Engineer: The target is an HTH araC/xylS-type domain-containing protein from Alphaproteobacteria, possibly just one domain of it, and the binder is a nanobody.

Target sequence: MVAYNFQAQFAPDVESGRKRQTIRRDGKRRHARPGEAVQLYTGMRTKGCRQLGTGICTTSTYCAIREDGITLGNHPKVNIAEFARADGFRDFDHMKQWFRETHGLPFTGRLIAWEPQSS

Starting binder: QVQLQESGGGLVQAGGSLRLSCAASGSISDFLVVGWYRQAPGKEREFVAGINSFGYTRYADSVKGRFTISRDNDTVYLQMNSLKPEDTAVYYCAALSTFFSFREEDMSYWGQGTQVTVSS

Modelled complex:
């Protein structure tokens, strides 16, 4: 079971089930593997902590965000506009700007996707 | 316009095997998820098996150990072994290109279905 925290701007989309994926850098905590439960929060480690939902991980794979596009494991084609919207952005320019400002580009990490469960 | 086409259905005796195929008019590799669903007469359509573009598979409990979903570049397959009369249904291929889900209500594209009949 792995927990993921979301900034307030993404929380409504996560809670509604419109956002079912996140892109994270590798860190001390391991990422969810396919079949593993995920728990979704906003405000983790604060008094404003709230659970947004739960899910079952369906994908955990390499992901890179570049100025010129997106790499997603060995998937041959990525519809970058649809991918950006699935991740909670208006379009790829919005996603690219957010990643540039927050982490720098190119960004490399892991896509974690889940199937929502009824809370 | 993407169209999905199932094939490989038919009549088989209980204990037998069938292999269903799902092909797209474009490329099956353009989809993040492909799944099989079935509908028996008088029942609601139910999930059977799914595969995502990275090889993660999921099965309904009723078919685990008997059915295997797989894919190559052009086609998704459902190998159905140890068939039982209760497996009799129309089998539908469905696909999703926008995010990773096996939920029926999230599927964007559907085939016309192929009949599988298992006689005792």
């Amino acid at each position: 079971m792995v927990a993921y925290n979301f900034q307030a701007q993404f929380a409504p989309d996560v809670e509604s089930g419109r956002k079912r994926q996140t892109i994270r850098r590798d860190g001390k905590r391991r990422h969810a593997r396919p079949g593993e439960a995920v728990q979704l929060y906003t405000g983790m480690r604060t008094k404003g902590c709230r659970q947004l939902g739960t899910g079952i991980c369906t994908t955990s794979t390499y992901c890179a965000i570049r100025e010129d596009g997106i790499t997603l494991g060995n998937h041959p084609k990525v519809n970058i506009a649809e991918f950006a919207r699935a991740d909670g952005f208006r379009d790829f320019d919005h996603m690219k700007q957010w990643f540039r400002e927050t982490h720098g580009l190119p960004f490399t990490g892991r896509l974690i996707a889940w199937e929502p469960q009824s809370s | 316009q993407v169209q999905l086409q199932e094939s490989g259905g038919g009549l088989v005796q209980a204990g037998g095997s069938l292999r269903l195929s799902c092909a797209a008019s474009g490329s099956i590799s353009d989809f993040l998820v492909v799944g099989w669903y079935r509908q028996a007469p008088g029942k609601e359509r139910e999930f059977v098996a799914g595969i995502n573009s990275f090889g993660y598979t999921r099965y309904a409990d009723s078919v685990k150990g008997r059915f295997t979903i797989s894919r190559d570049n052009d086609t998704v397959y459902l190998q159905m072994n140890s068939l039982k009369p209760e497996d009799t249904a129309v089998y539908y291929c469905a696909a999703l290109s926008t995010f990773f889900s096996f939920r029926e209500e999230d599927m964007s594209y559907w085939g016309q279905g192929t009949q599988v009949t298992v006689s005792s």

How does it sit?

Analyst: All structures and effects on binding here are computed, with no experimental test. Numbering is sequential along each chain, not by an antibody scheme.

In CDR1, the binder's L32 rests against target H75. In CDR2, N52 hydrogen-bonds to target T59 and the T58 backbone, F54 lies across T59, T61, L72, G73 and H75, Y56 covers P34, G35 and T58, and R58 forms a salt bridge with E115.

In CDR3, T98 meets target E82, F99 meets R20 and A86, and F100 nestles against T59, L111 and A113. S101 hydrogen-bonds to target R20 and D106 pairs with its charge, while R103 lies against E115, close to R20's like charge.

Engineer: With that as the reference, what does S97Q+F102Y+D106H do?

Analyst: Predicted affinity falls, and the mutant cannot be placed reliably. Binder S97 and F102 only graze the target, but D106 pairs with target R20. A mostly neutral histidine would give up that salt bridge, which is one possible cause.

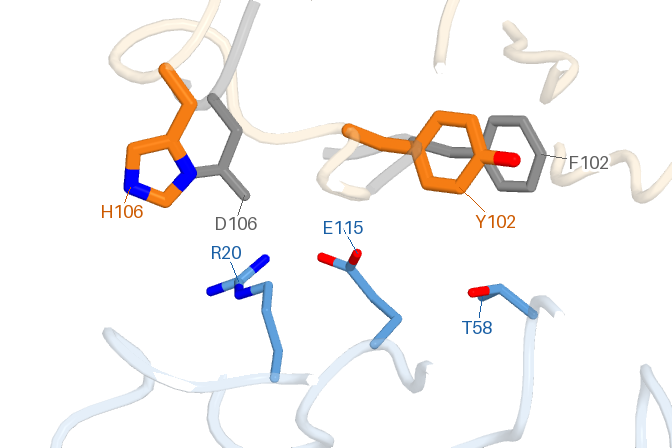
F102Y and D106H near target R20, T58 and E115, with old side chains gray, new ones orange and target residues blue. Dashes in these pictures mark polar contacts in a single prediction; the description keeps to bonds found in a majority of the models.

Engineer: And F54Y+S97L+F102I?

Analyst: The modelled interface deteriorates, with no dependable pose. Binder F54 has the broadest contact of these residues, around target L72. A hydroxyl might fit poorly there, but the branched side chains at 97 and 102 could also be responsible.

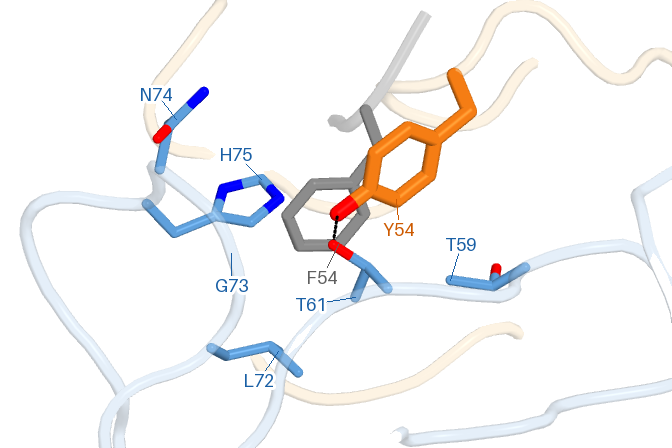
F54Y with target T59, T61, L72 and H75.

Engineer: What about F31M+N52D+F99V?

Analyst: Predicted affinity decreases, and the binder's placement becomes uncertain. Its F31 only brushes target H75. Aspartate at 52 would remove the amide's hydrogen-bond donor beside target T58 and T59, and valine at 99 has less reach toward R20 and A86. Either could matter.

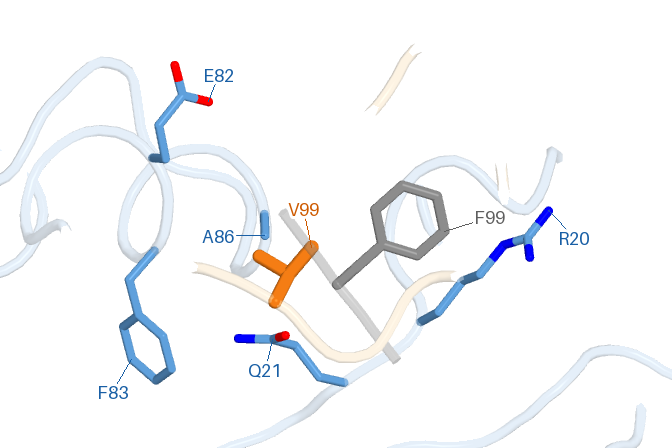
F99V with target R20, E82, F83 and A86.

Engineer: How does F54W+Y56M+F102W fare?

Analyst: The modelled interface deteriorates, and no convincing complex emerges. The mutant enlarges two binder rings while removing the one that covers target P34, G35 and T58. These effects cannot be separated.

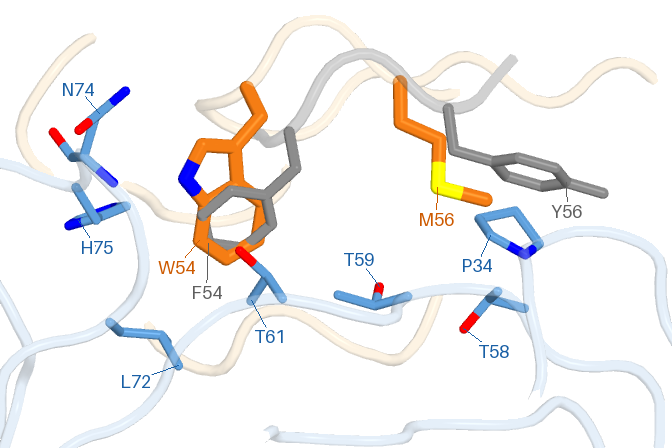
F54W and Y56M with target P34, T58, T61 and L72.

Engineer: What happens with F99W alone?

Analyst: Predicted affinity rises. Binder F99 touches target R20 and A86, whereas W99 lies against R18 and R20. A broad, electron-rich indole suits arginine side chains, which probably explains the gain. This mutant becomes the reference.

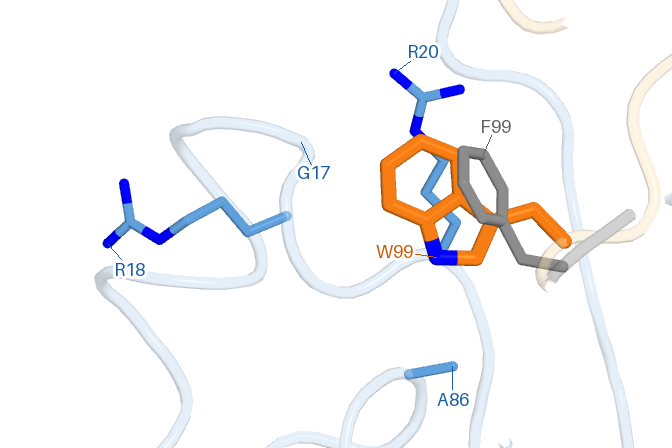
F99W with target G17, R18, R20 and A86.

Engineer: And F100I?

Analyst: Predicted affinity falls. In the reference, binder F100 contacts target T59, L72, L111 and A113, and its backbone hydrogen-bonds to T58. Isoleucine keeps only A113. Nearby contacts rearrange too, with binder W99 trading target R20 for A86. The shorter side chain apparently cannot fill this largely hydrophobic site.

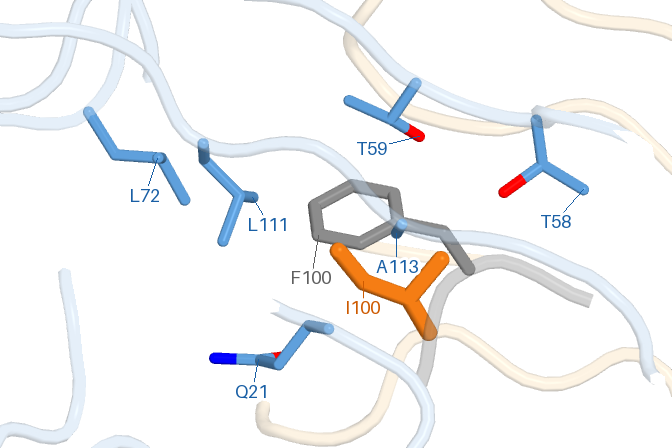
F100I with target T58, T59, L72, L111 and A113.

Engineer: What does L32Y+S101D give?

Analyst: The modelled interface improves greatly. Binder Y32 keeps leucine's contact with target H75 and also reaches L72. At 101, serine's hydrogen bond to target E115 in the reference gives way to a salt bridge with R20, though the aspartate sits near E115's like charge. Either mutation may contribute, and both carry into the new reference.

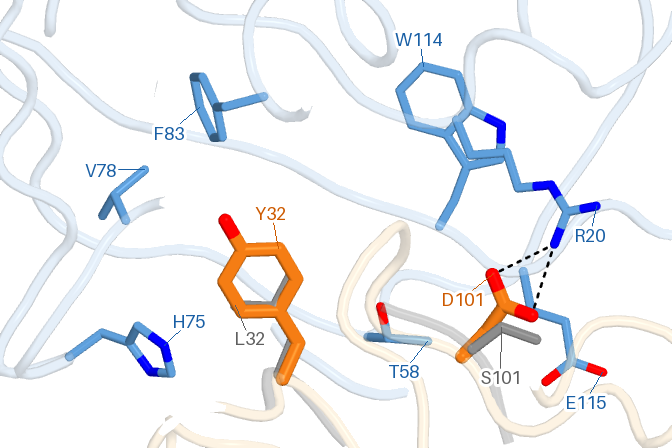
S101D and L32Y with target R20, H75, F83 and E115.

Engineer: How about S29I+Y32M+N52Y+F102V?

Analyst: Predicted affinity drops sharply, leaving no trustworthy pose. Binder S29 and F102 are marginal contacts. The likelier costs are losing the Y32 ring against target L72 and H75, and putting a bulky tyrosine where N52 bonds to T58 and T59.

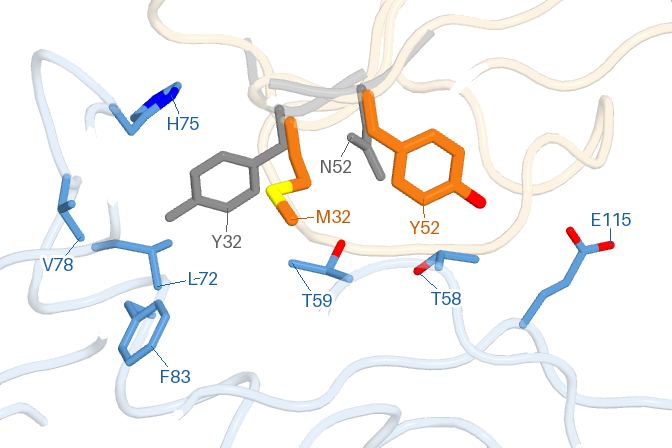
Y32M and N52Y overlaid on the reference pose, with target T58, T59, L72 and H75.

Engineer: And F31Q+Y32H?

Analyst: The modelled interface deteriorates badly, and the pose is unresolved. Histidine is smaller and more polar than the binder's Y32, so it may cover target L72 and H75 less well. F31 hardly meets the target, but could support its own loop.

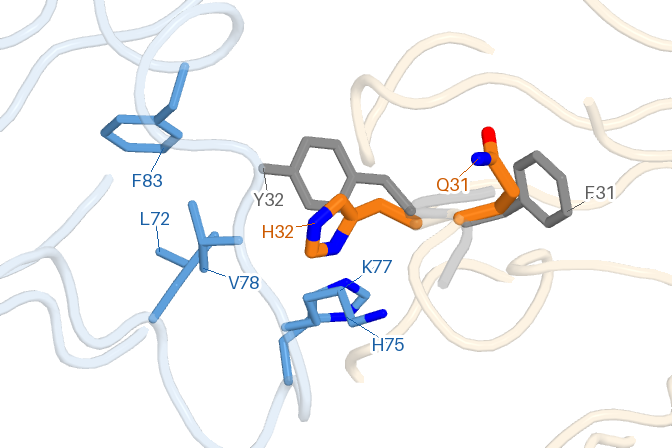
Y32H and F31Q overlaid on the reference pose, with target L72, H75 and K77.

Engineer: What comes of Y56L+R103S?

Analyst: A large decrease in predicted affinity, without a reliable placement. Binder Y56 lies against target P34 and T58, and R103 against E115. Serine would relieve the like-charge approach to target R20, but the lost ring and long side chain may matter more.

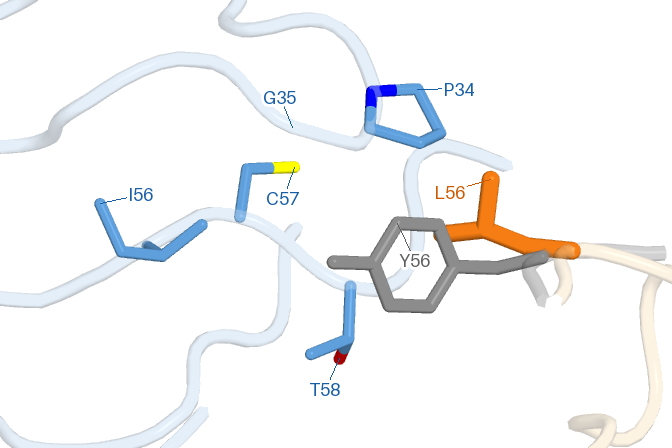
Y56L overlaid on the reference pose, with target P34, G35 and T58.

Engineer: What about S29R+L96D+D101S?

Analyst: Predicted affinity increases. Binder R29 only skims target N74, H75 and P76, and position 96 has no lasting contact before or after. Restoring S101 sacrifices the salt bridge to target R20 but removes a negative charge beside E115. Elsewhere, binder D30 gains a backbone hydrogen bond to H75 and R103 bonds to the P116 backbone, while N52 loses its bond to T59. The cause is unclear, but D101 is evidently dispensable here. This is now the reference.

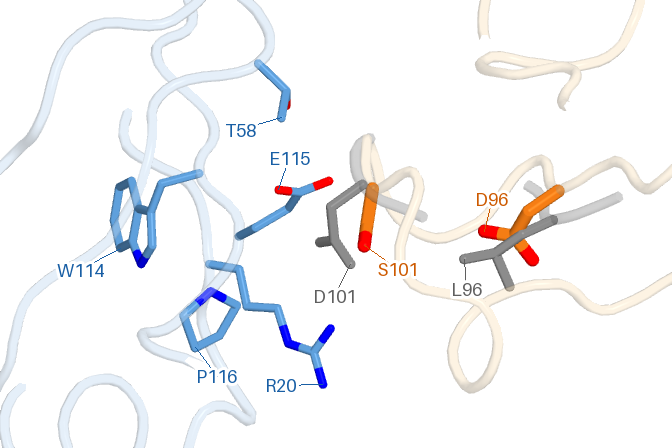
D101S and L96D with target R20, E115 and P116.

Engineer: And Y32L+S97H?

Analyst: Predicted affinity falls. Binder H97 gains a hydrogen bond to target E82, but L32 touches only H75, giving up L72, and R103 loses its packing against E115. That is consistent with tyrosine's reach being useful, although the mutant does not isolate it.

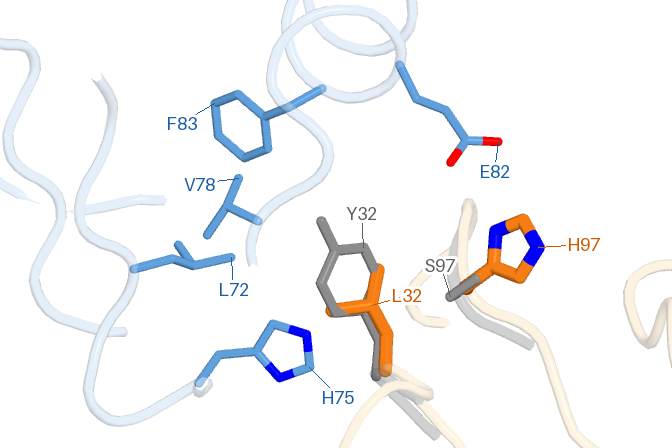
Y32L and S97H with target L72, H75 and E82.

Engineer: How does S53H+S101N+F102W+R103A do?

Analyst: The modelled interface deteriorates severely. Binder H53 shifts serine's hydrogen bond from target H75 to N74, and N101 settles against E115. W102 contacts T58 but lacks the backbone bond F102 makes to E115, while A103 loses arginine's hold on E115 and P116. The new contacts seem not to repay those losses.

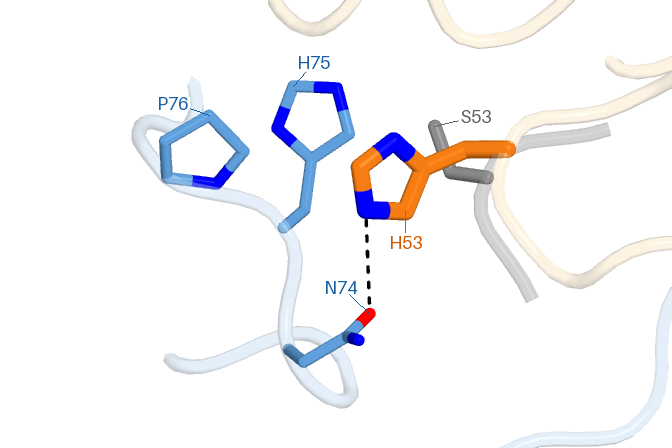
S53H with target N74, H75 and P76.

Engineer: What does F54W+T98V+E104R+S108D do?

Analyst: Predicted affinity rises. Binder W54 retains contact with target T59, T61, L72 and H75, and adds hydrogen bonds to T61 and the L72 backbone, which phenylalanine's side chain cannot form. V98 sits more firmly against E82 than threonine does, and F100 now reaches F83. Positions 104 and 108 stay clear of the target.

W54 is a plausible contributor, but it also appears in the unfavorable F54W+Y56M+F102W, so context seems to matter. All four mutations enter the reference.

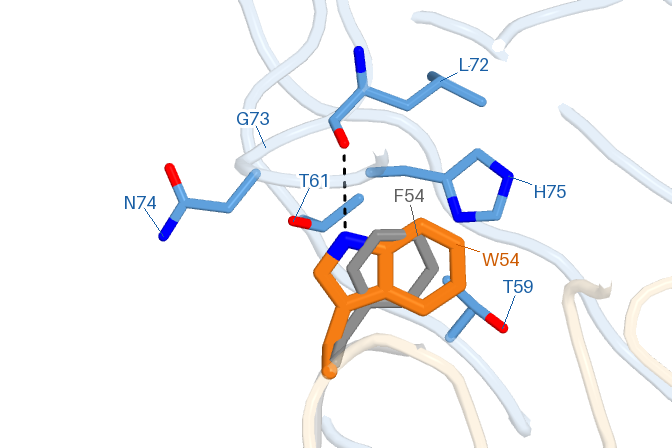
F54W with target T59, T61, L72 and H75.

Engineer: And R58K by itself?

Analyst: Predicted affinity decreases. Binder K58 still forms the salt bridge to target E115, and Y56 regains T58, but R29 slips off P76 and V98 off E82. Arginine's longer, flat group may hold the pose better, though the local contacts do not explain the result.

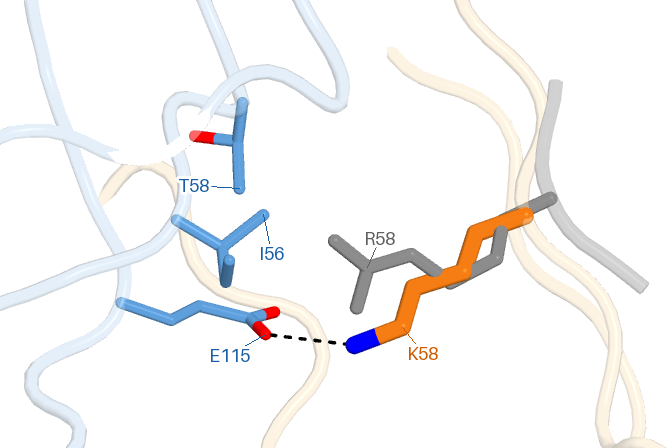
R58K with target I56, T58 and E115.

Engineer: What about D30N+Y32L+Y56N+R103E?

Analyst: The modelled interface deteriorates drastically, and no pose is credible. The mutant removes the charge that pairs binder D30 with target K77, along with the rings against L72 and P34. It also puts a negative charge where R103 meets target E115. Any of these could hurt.

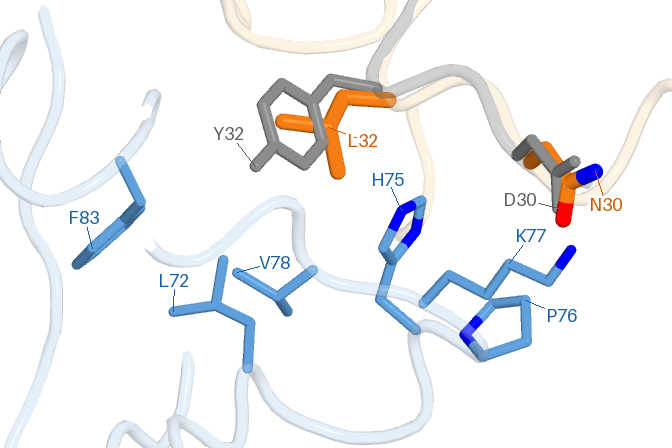
Y32L and D30N overlaid on the reference pose, with target L72, H75 and K77.

Engineer: And R29E+F31L+Y32K+R58H?

Analyst: Predicted affinity falls steeply, with the binder's position left in doubt. Its R29 rests against target P76 and F31 grazes H75. Lysine at 32 would bring a charge toward hydrophobic L72, and histidine at 58 would probably lose the salt bridge to E115.

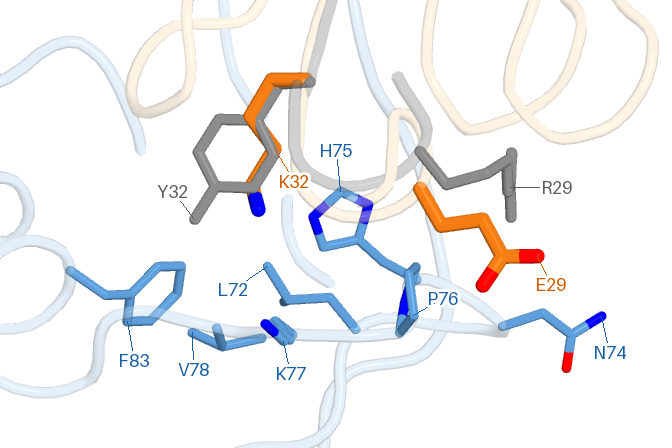
Y32K and R29E overlaid on the reference pose, with target L72, H75 and P76.

Engineer: How does R29M+N52L+W99N compare?

Analyst: There is a large fall in predicted affinity. Binder M29 only brushes target H75 and P76, and L52 touches T58 without asparagine's hydrogen bond. N99 loses R18 and scarcely reaches R20, while W54 loses its bond to T61. Given the gain from F99W alone, removing the indole probably accounts for part of this.

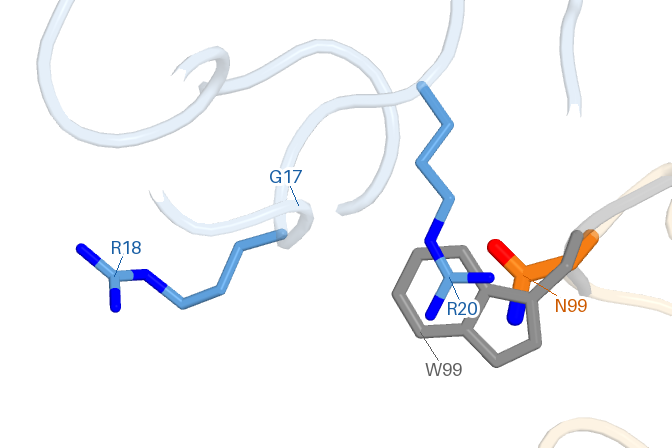
W99N with target G17, R18 and R20.

Engineer: What happens with F31E+S53R+F100Y?

Analyst: Predicted affinity decreases greatly, and the complex has no settled geometry. The mutant puts charges beside target H75, where binder F31 grazes and S53 hydrogen-bonds. It also adds a hydroxyl to F100 among target L72, F83, L111 and A113. Crowding or burial of polar groups could be responsible.

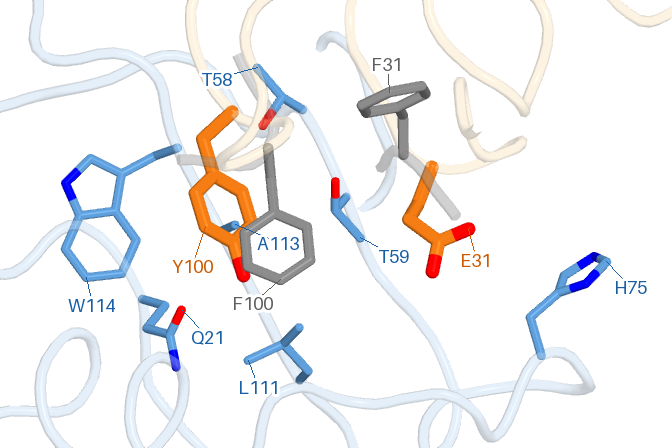
F100Y and F31E with target T59, H75, L111 and A113.

Engineer: Which design comes out best overall?

Analyst: The reference carrying S29R+L32Y+F54W+L96D+T98V+F99W+E104R+S108D. Its predicted affinity is far above the start's, and its interface is modelled with confidence.

Final binder: QVQLQESGGGLVQAGGSLRLSCAASGSIRDFYVVGWYRQAPGKEREFVAGINSWGYTRYADSVKGRFTISRDNDTVYLQMNSLKPEDTAVYYCAADSVWFSFRREDMDYWGQGTQVTVSS

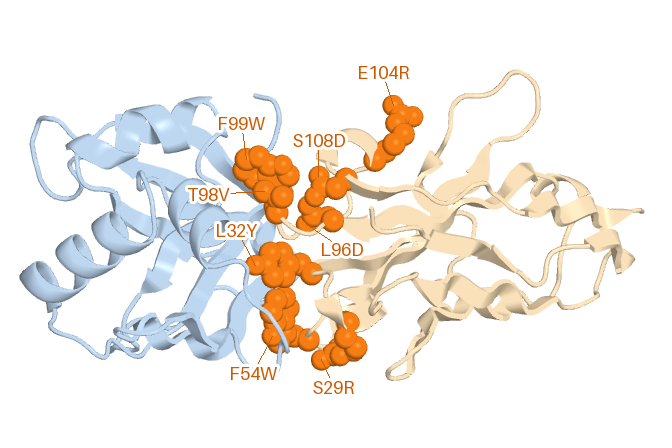
The whole final complex, with the target pale blue, the binder pale orange and side chains that differ from the start as orange spheres.

Engineer: So what does this target want from a binder?

Analyst: The predictions favor aromatic side chains at the main contacts. Single mutations support phenylalanine over isoleucine at binder 100, in the hydrophobic site around target L111 and A113, and tryptophan over phenylalanine at 99, against R18 and R20. Combined mutations suggest Y32 against target L72 and H75, W54 bonding to T61 and the L72 backbone, and Y56 over P34.

Around those rings, the favored design keeps compact polar residues, with binder N52 bonding to target T58 and S53 to H75. Its charges are complementary: binder D30 with target K77, D106 with R20, and R58 with E115, where arginine does better than lysine. Binder R103 lies along target E115 and P116.

The predictions argue against shrinking the main rings and, less certainly, against replacing N52 or R103 or breaking those charge pairs. A new hydrogen bond is no guarantee of higher predicted affinity when it comes at the expense of existing contacts.